The target is a collagenase-like protease from a Bacteroidales bacterium, possibly just one domain of it.

Target sequence: MFNRGFWDGYYLGRRLGEWSQRHSSSATKRKEFIGIATNYFSNLEVGEFVVQTGEINIGDEIIIMGPTTGVLETCITEIHNNHGKAEKAVKGEVFAVRVPDKIRRNDKLYKLVLNT

Starting nanobody, numbered sequentially along the chain: DVQLVESGGGLVQAGGSLRLSCAASGFTFSNYNMYWGRQAPGKGREWVSGINRDGSSTAYASSVKGRFTISRDNAKNTLYLQMNNLKPEDTALYYCVKAESELLLLIQEGNENDYWGQGTQVTVSS

Co-folded model of the target and the binder:
Amino acid sequence: MFNRGFWDGYYLGRRLGEWSQRHSSSATKRKEFIGIATNYFSNLEVGEFVVQTGEINIGDEIIIMGPTTGVLETCITEIHNNHGKAEKAVKGEVFAVRVPDKIRRNDKLYKLVLNT
Amino acid sequence: DVQLVESGGGLVQAGGSLRLSCAASGFTFSNYNMYWGRQAPGKGREWVSGINRDGSSTAYASSVKGRFTISRDNAKNTLYLQMNNLKPEDTALYYCVKAESELLLLIQEGNENDYWGQGTQVTVSS
């Protein structure tokens, strides 16, 4: 929210200085591997992904992780595929969603799901 | 080694036609979306027209729709642009481009990892 270099912390869609603690305090959730990033369009703030397992739905909380990217968490608000807007993406499908920061090809995509 | 070699450009009077070709090698042509871009003197690159990997869907910039037709022949590894009713504002260096994105709607934005050919000059005189 403020100048990132001087103060760390925010957001749903932003980074908070307590992010890792808040994430840890969600101990009732687990990461489910979904697939990988295939592209990023910085002028649109859009990431392109392929689903390798499971599915992704509007409203899912996601984590994108990679060696250069680090850890980026955001929420799925809209999904696009070759047919237009979609409610979900399933195994084998390529889709695009808003991602507020740069990601890299082969970054891992997870969704946060509730533990039973 | 990816290669894209454009040909078919030239000097033509307004109202005329040209057919551009792009010979592709060094990759499995039929696995990739392709597009044509152009760059007019003193301007940035402009997306012109795109086509998906099997040729079943096409898209056009509004400035060329109805006048240009993109096509591909996957058996010949060749991309085409039929340009009809050419106007002086169509004067540009035309590039064949191998798209990084698998989503046709996103290739209009271009990507830094897209592979661009060397281009073929089209000059339209009034």
């Amino acid at each position: 929210m403020f100048n990132r270099g001087f103060w760390d912390g925010y957001y749903l869609g932003r980074r908070l200085g307590e992010w890792s603690q808040r994430h840890s305090s969600s101990a009732t959730k687990r990461k489910e591997f979904i697939g990988i990033a295939t592209n990023y369009f910085s002028n649109l703030e859009v990431g392109e992904f392929v689903v390798q397992t499971g599915e992704i739905n509007i409203g899912d909380e996601i984590i994108i992780m990679g060696p250069t990217t680090g850890v980026l968490e955001t929420c799925i608000t809209e999904i696009h595929n070759n047919h237009g807007k979609a409610e979900k993406a399933v195994k084998g499908e390529v889709f695009a969603v808003r991602v507020p920061d740069k990601i890299r090809r082969n970054d891992k995509l997870y969704k946060l799901v509730l533990n039973t | 080694d990816v290669q894209l070699v454009e040909s078919g450009g030239g000097l033509v009077q307004a109202g005329g036609s040209l057919r551009l070709s792009c010979a592709a090698s060094g990759f499995t042509f039929s696995n990739y979306n392709m597009y044509w871009g152009r760059q007019a003197p003193g301007k940035g690159r402009e997306w012109v027209s795109g086509i998906n990997r099997d040729g079943s869907s096409t898209a056009y910039a509004s400035s060329v729709k109805g006048r240009f037709t993109i096509s591909r022949d996957n058996a010949k590894n060749t991309l085409y642009l039929q340009m009809n009713n050419l106007k002086p504002e169509d004067t540009a260096l035309y590039y064949c481009v191998k798209a990084e994105s698998e989503l046709l709607l996103l290739i209009q934005e271009g990507n830094e990892n897209d592979y661009w050919g060397q281009g073929t000059q089209v000059t339209v005189s009034s």

None of these binders has been made or assayed; all structures and binding effects are computed predictions.

## Mutant 1: L103R

We begin in the binder's CDR3 with L103R. The starting design, our baseline, has no reliable pose, so we cannot say what the leucine touches. Computed binding goes down. The mutant cannot be placed reliably either, leaving no contacts to explain the drop.

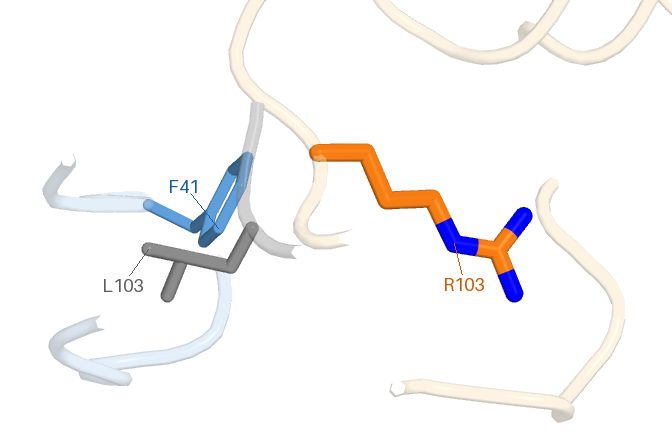
L103R near target F41, with the old binder laid onto the new pose; in close-ups the old side chain is gray, the new one orange and target residues blue. In every panel, a dashed line is a polar contact in that particular model; the discussion ignores those that don't recur across predictions.

## Mutant 2: L103F

The same leucine, its partners unknown, becomes aromatic in L103F. The calculation disfavors this replacement. The pose remains uncertain and offers no explanation, and we keep the starting design.

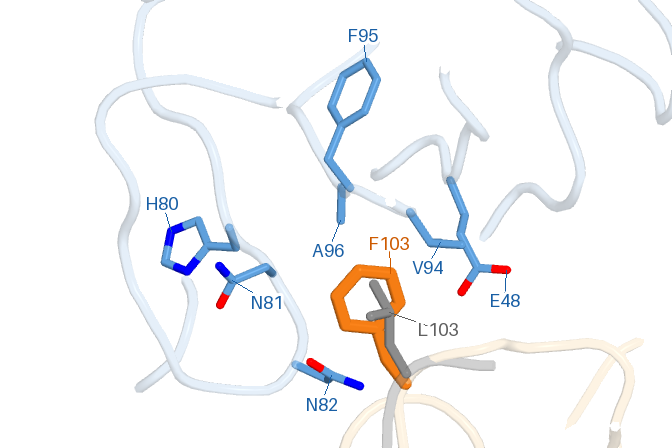
L103F with target E48, H80, N81, N82, V94, F95 and A96.

## Mutant 3: N52Y and E102K

Now we combine N52Y in CDR2 with E102K in CDR3, neither position having known contacts. Predicted affinity increases, and this mutant becomes the baseline.

A credible pose appears. The binder's K102 hydrogen-bonds through its backbone to target E48 and N82 and rests against V94, while Y52 only grazes N82. Removing a negative charge near E48 may help, but the replacements come together, so neither can take the credit alone.

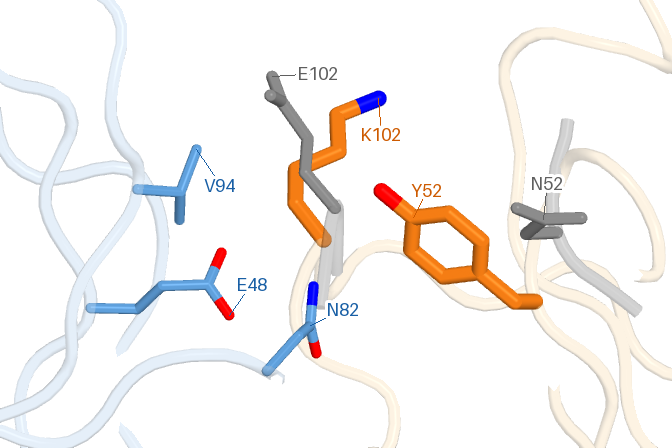
E102K and N52Y with target E48, N82 and V94.

## Mutant 4: E100Y

In the baseline, CDR3 residue E100 forms a salt bridge with target R105. We try E100Y. Computed binding falls sharply, and the pose becomes unreliable. Tyrosine cannot supply the negative charge that pairs with arginine, which suggests that this bridge anchors the loop. E100 stays.

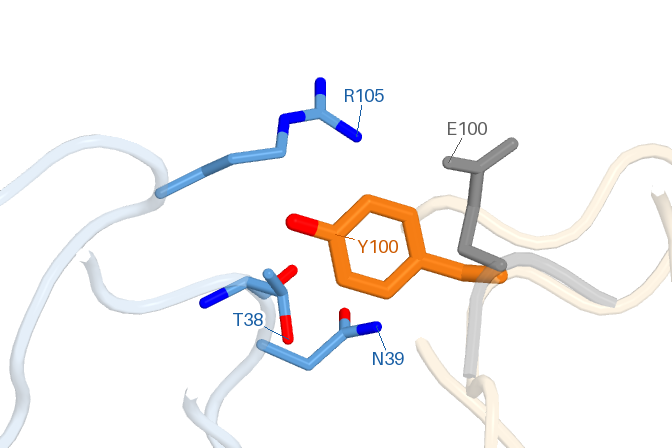
E100Y laid onto the earlier design's pose, with target T38, N39 and R105.

## Mutant 5: L103N, L104P and L105G

These replacements cover consecutive CDR3 leucines. L103 nestles against target E48, N81, V94, F95 and A96; L104 makes a backbone hydrogen bond to N82; and L105 lies against F2 and F6.

The combination is predicted to be severely damaging, and we discard it. No dependable pose survives. Asparagine and glycine give up hydrophobic surface, and proline restricts the backbone and lacks an amide hydrogen. Any of these could be responsible.

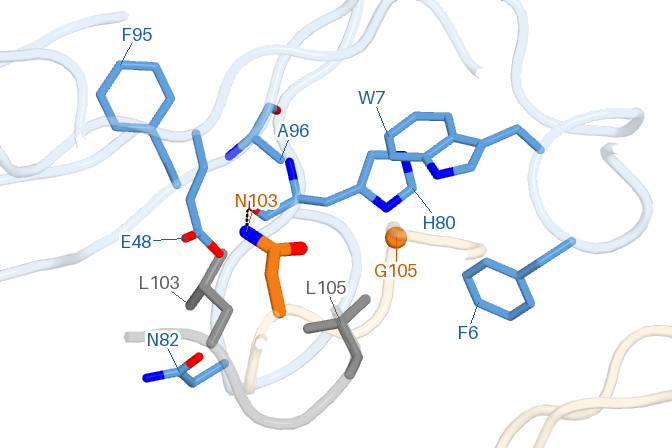
L103N and L105G with target F6, W7, E48, H80, N82, F95 and A96.

## Mutant 6: N111D and E112D

Further along CDR3, N111 hydrogen-bonds to target N39, and E112 forms a salt bridge with the target's K102. Both become aspartate. The pair is predicted to be tolerated, with essentially no change, so the baseline stands.

D111 keeps the bond to N39 and adds a salt bridge to target R105, while the shorter D112 has no lasting contact. Binder Y52 also settles against N82, and binder E109 against F41. The gains and the loss may simply cancel.

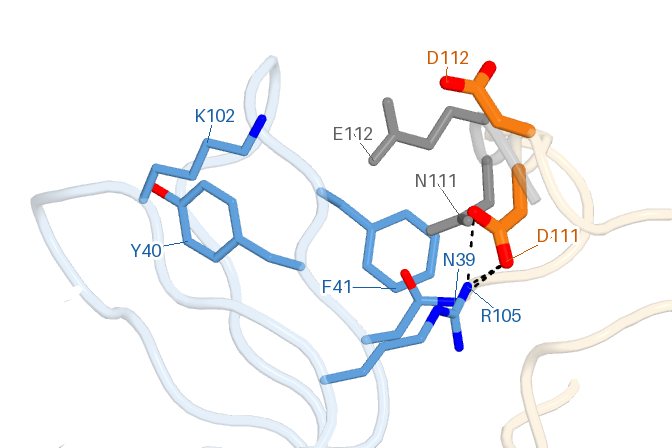
N111D and E112D with target N39, Y40, F41, K102 and R105.

## Mutant 7: L103F and N111Q

We revisit L103F, this time with N111Q. The leucine sits in the target patch around V94, F95 and A96, and the asparagine bonds to N39. Predicted affinity decreases steeply, and neither replacement is kept.

The binder can no longer be placed with confidence. Since L103F was also disfavored alone in the starting design, a ring may fit this patch poorly, though the longer glutamine could contribute.

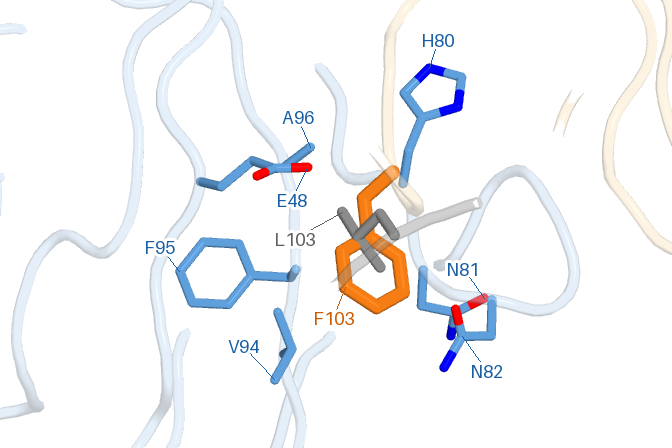
L103F with target E48, H80, N81, N82, V94, F95 and A96.

## Mutant 8: E109Y

CDR3 residue E109 lies against target F2 and L44, both hydrophobic. The replacement is E109Y. Computed binding goes up, giving us a new baseline.

Y109 keeps the contact with L44 but not with F2, and binder L105 loses its contact with F2 as well. An aromatic ring is a reasonable neighbor for leucine, but the contacts themselves do not explain the gain.

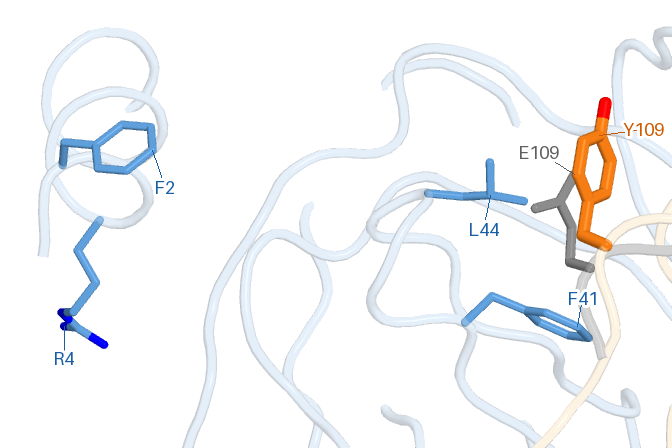
E109Y with target F2, R4, F41 and L44.

## Mutant 9: L105Y, L106K and Y109K

In this baseline, L105 brushes target H80, N81 and N82, L106 presses against F41 and V46, and Y109 meets L44. We make L105Y, L106K and Y109K together.

The calculation strongly disfavors the set, so we leave it behind. There is no trustworthy pose to inspect. Placing lysines against a hydrophobic surface is a plausible cause, although we cannot separate their effect from that of the new tyrosine.

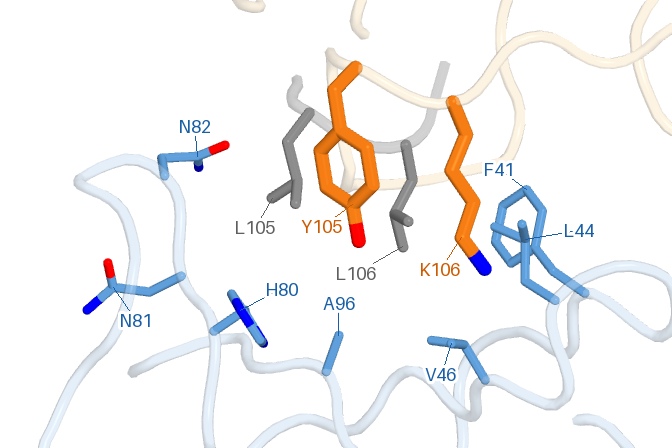
L105Y and L106K laid onto the earlier design's pose, with target F41, L44, V46, H80, N81, N82 and A96.

## Mutant 10: L104T and L106G

Here L104T alters the residue whose backbone bonds to target N82, and L106G removes the side chain that covers F41 and V46. Predicted affinity drops a long way, and the baseline is unchanged.

Again the pose is uncertain. Glycine would leave the hydrophobic surface uncovered and loosen the loop, while threonine, branched close to the backbone, might alter its shape.

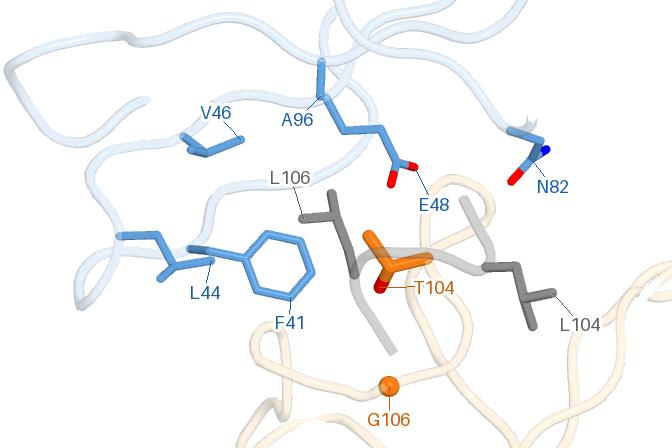
L106G and L104T laid onto the earlier design's pose, with target F41, L44, V46, E48, N82 and A96.

## Mutant 11: L106Y

L106Y changes only the leucine that faces target F41 and V46. This is predicted to be highly damaging, and we retain L106.

With no reliable pose, we can only infer that the site wants a nonpolar side chain of about leucine's size. That would fit the results with lysine and glycine too, although those came with other replacements.

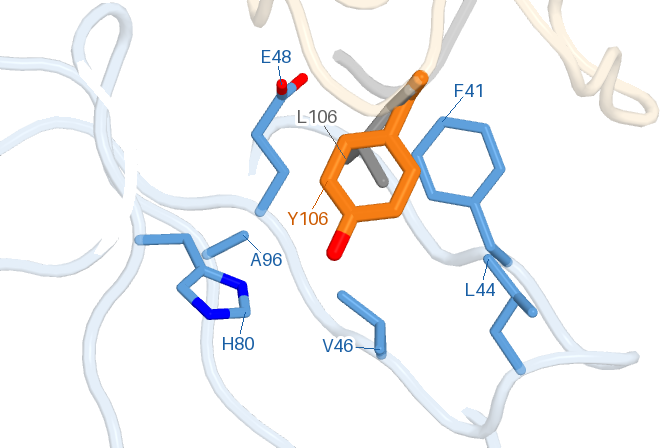
L106Y with target F41, L44, V46, E48, H80 and A96.

## Mutant 12: S101G and E112D

CDR3 residue S101 hydrogen-bonds to target E48 and sits against F41, while E112 now only skims the target's K102. With S101G and E112D, computed binding goes down, and we keep neither.

G101 makes just glancing contact with N39, F41 and E48, as does D112 with target S42. The binder's K102 gains contact with T38 and E48, and L103 gains a backbone hydrogen bond to E48, evidently without compensating. Losing the serine hydroxyl is a likely cost, but it is not tested alone.

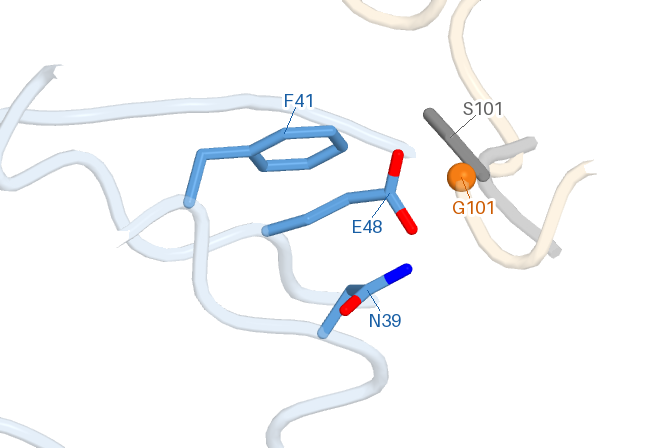
S101G with target N39, F41 and E48.

## Mutant 13: L104R

L104 meets the target through its backbone hydrogen bond to N82. We try L104R by itself. Predicted affinity decreases greatly, so the leucine remains.

The pose becomes doubtful. Arginine could make the same backbone bond, so that contact does not explain the result. Perhaps a hydrophobic side chain here helps the loop hold its shape.

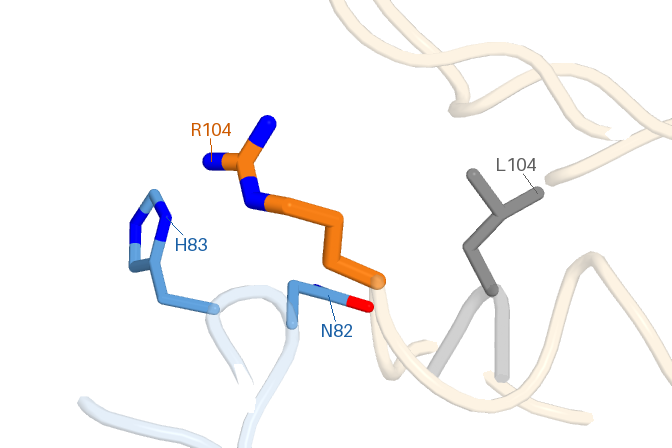
L104R laid onto the earlier design's pose, with target N82 and H83.

## Mutant 14: N113G and D114N

Near the end of CDR3, neither N113 nor D114 has a persistent target contact. We introduce N113G and D114N. The pair is disfavored by the calculation and is not carried forward.

The new residues stay clear of the target too, so any effect is presumably indirect, perhaps from glycine making the loop more flexible.

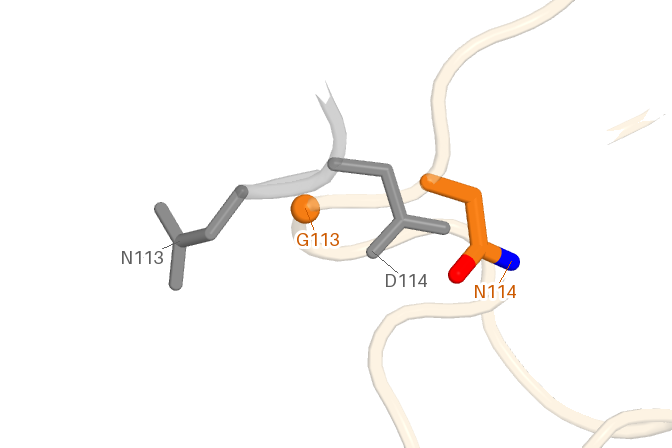
N113G and D114N, with no target residue close enough to be drawn.

## Mutant 15: L104F, N111D and N113Y

We combine L104F, N111D and N113Y. Beforehand, L104 has its backbone bond to target N82, N111 bonds to N39 and touches F41, and N113 has no stable partner. The set is predicted to be advantageous and becomes the baseline.

F104 preserves the backbone bond and stays hydrophobic. D111 keeps the bond to N39 and lies against both N39 and F41. Y113 reaches target R105, resting against it and hydrogen-bonding to its backbone. Aromatic rings pair well with arginine, making this an appealing explanation, but no mutant isolates it.

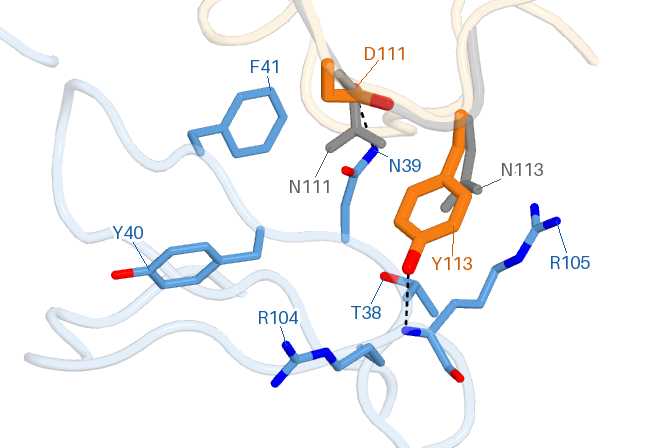
N111D and N113Y with target T38, N39, Y40, F41, R104 and R105, the old binder laid onto the new pose.

## Mutant 16: Y109E and D114S

Y109E restores the original glutamate where tyrosine touches target L44, and D114S changes a residue with no lasting contact. Computed binding goes up, and we adopt both.

E109 lies against F41 as well as L44, S114 stays off the target, and D111 loses its hydrogen bond to N39. These shifts do not clearly explain the gain. Tyrosine was favored at 109 earlier, so either the preference depends on the surrounding loop or D114S supplies the benefit.

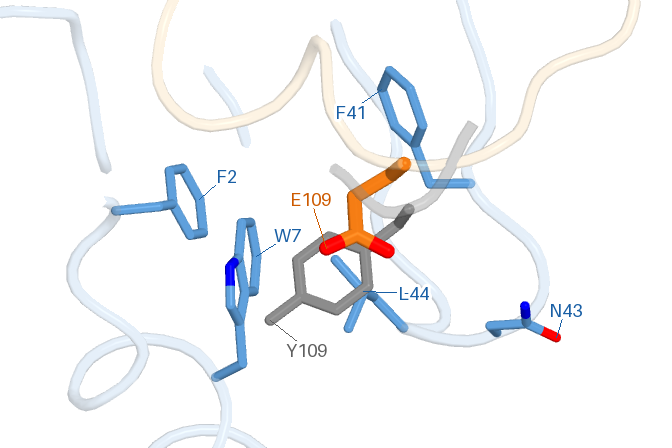
Y109E with target F2, W7, F41, N43 and L44.

## What the target wants

Mutant 16 is the best design overall, with a confidently modelled interface and far higher predicted affinity than the start. It carries N52Y, E102K, L104F, N111D, N113Y and D114S.

Its sequence is: DVQLVESGGGLVQAGGSLRLSCAASGFTFSNYNMYWGRQAPGKGREWVSGIYRDGSSTAYASSVKGRFTISRDNAKNTLYLQMNNLKPEDTALYYCVKAESKLFLLIQEGDEYSYWGQGTQVTVSS

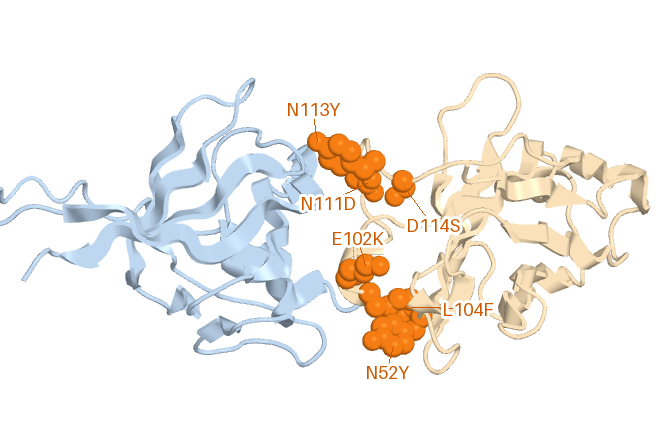
The whole final complex, with the target pale blue, the binder pale orange and side chains that differ from the start as orange spheres.

The predictions favor an interface carried by CDR3, with a hydrophobic middle and polar anchors. They favor leucine at binder position 103, against target V94, F95 and A96, and at 106, against F41. Position 104 seems to need a hydrophobic residue, leucine or phenylalanine, with its backbone bonded to N82. L105 touches target F2, but is never varied alone.

Around that core, the calculation favors glutamate at binder position 100 for the salt bridge to target R105. The best design also has serine at 101 bonded to E48, lysine at 102 with its backbone bonded to E48 and N82, glutamate at 112 paired with the target's K102, and tyrosine at 113 against R105, though each is supported only by combined replacements. Position 109 accepts glutamate or tyrosine beside L44, and 111 accepts asparagine or aspartate beside N39.

The predictions argue against losing the acid at 100, putting aromatic rings at 103 or 106, and introducing positive charges into the hydrophobic stretch. Every mutant that adds a glycine or proline to this loop is also disfavored, though always alongside other changes.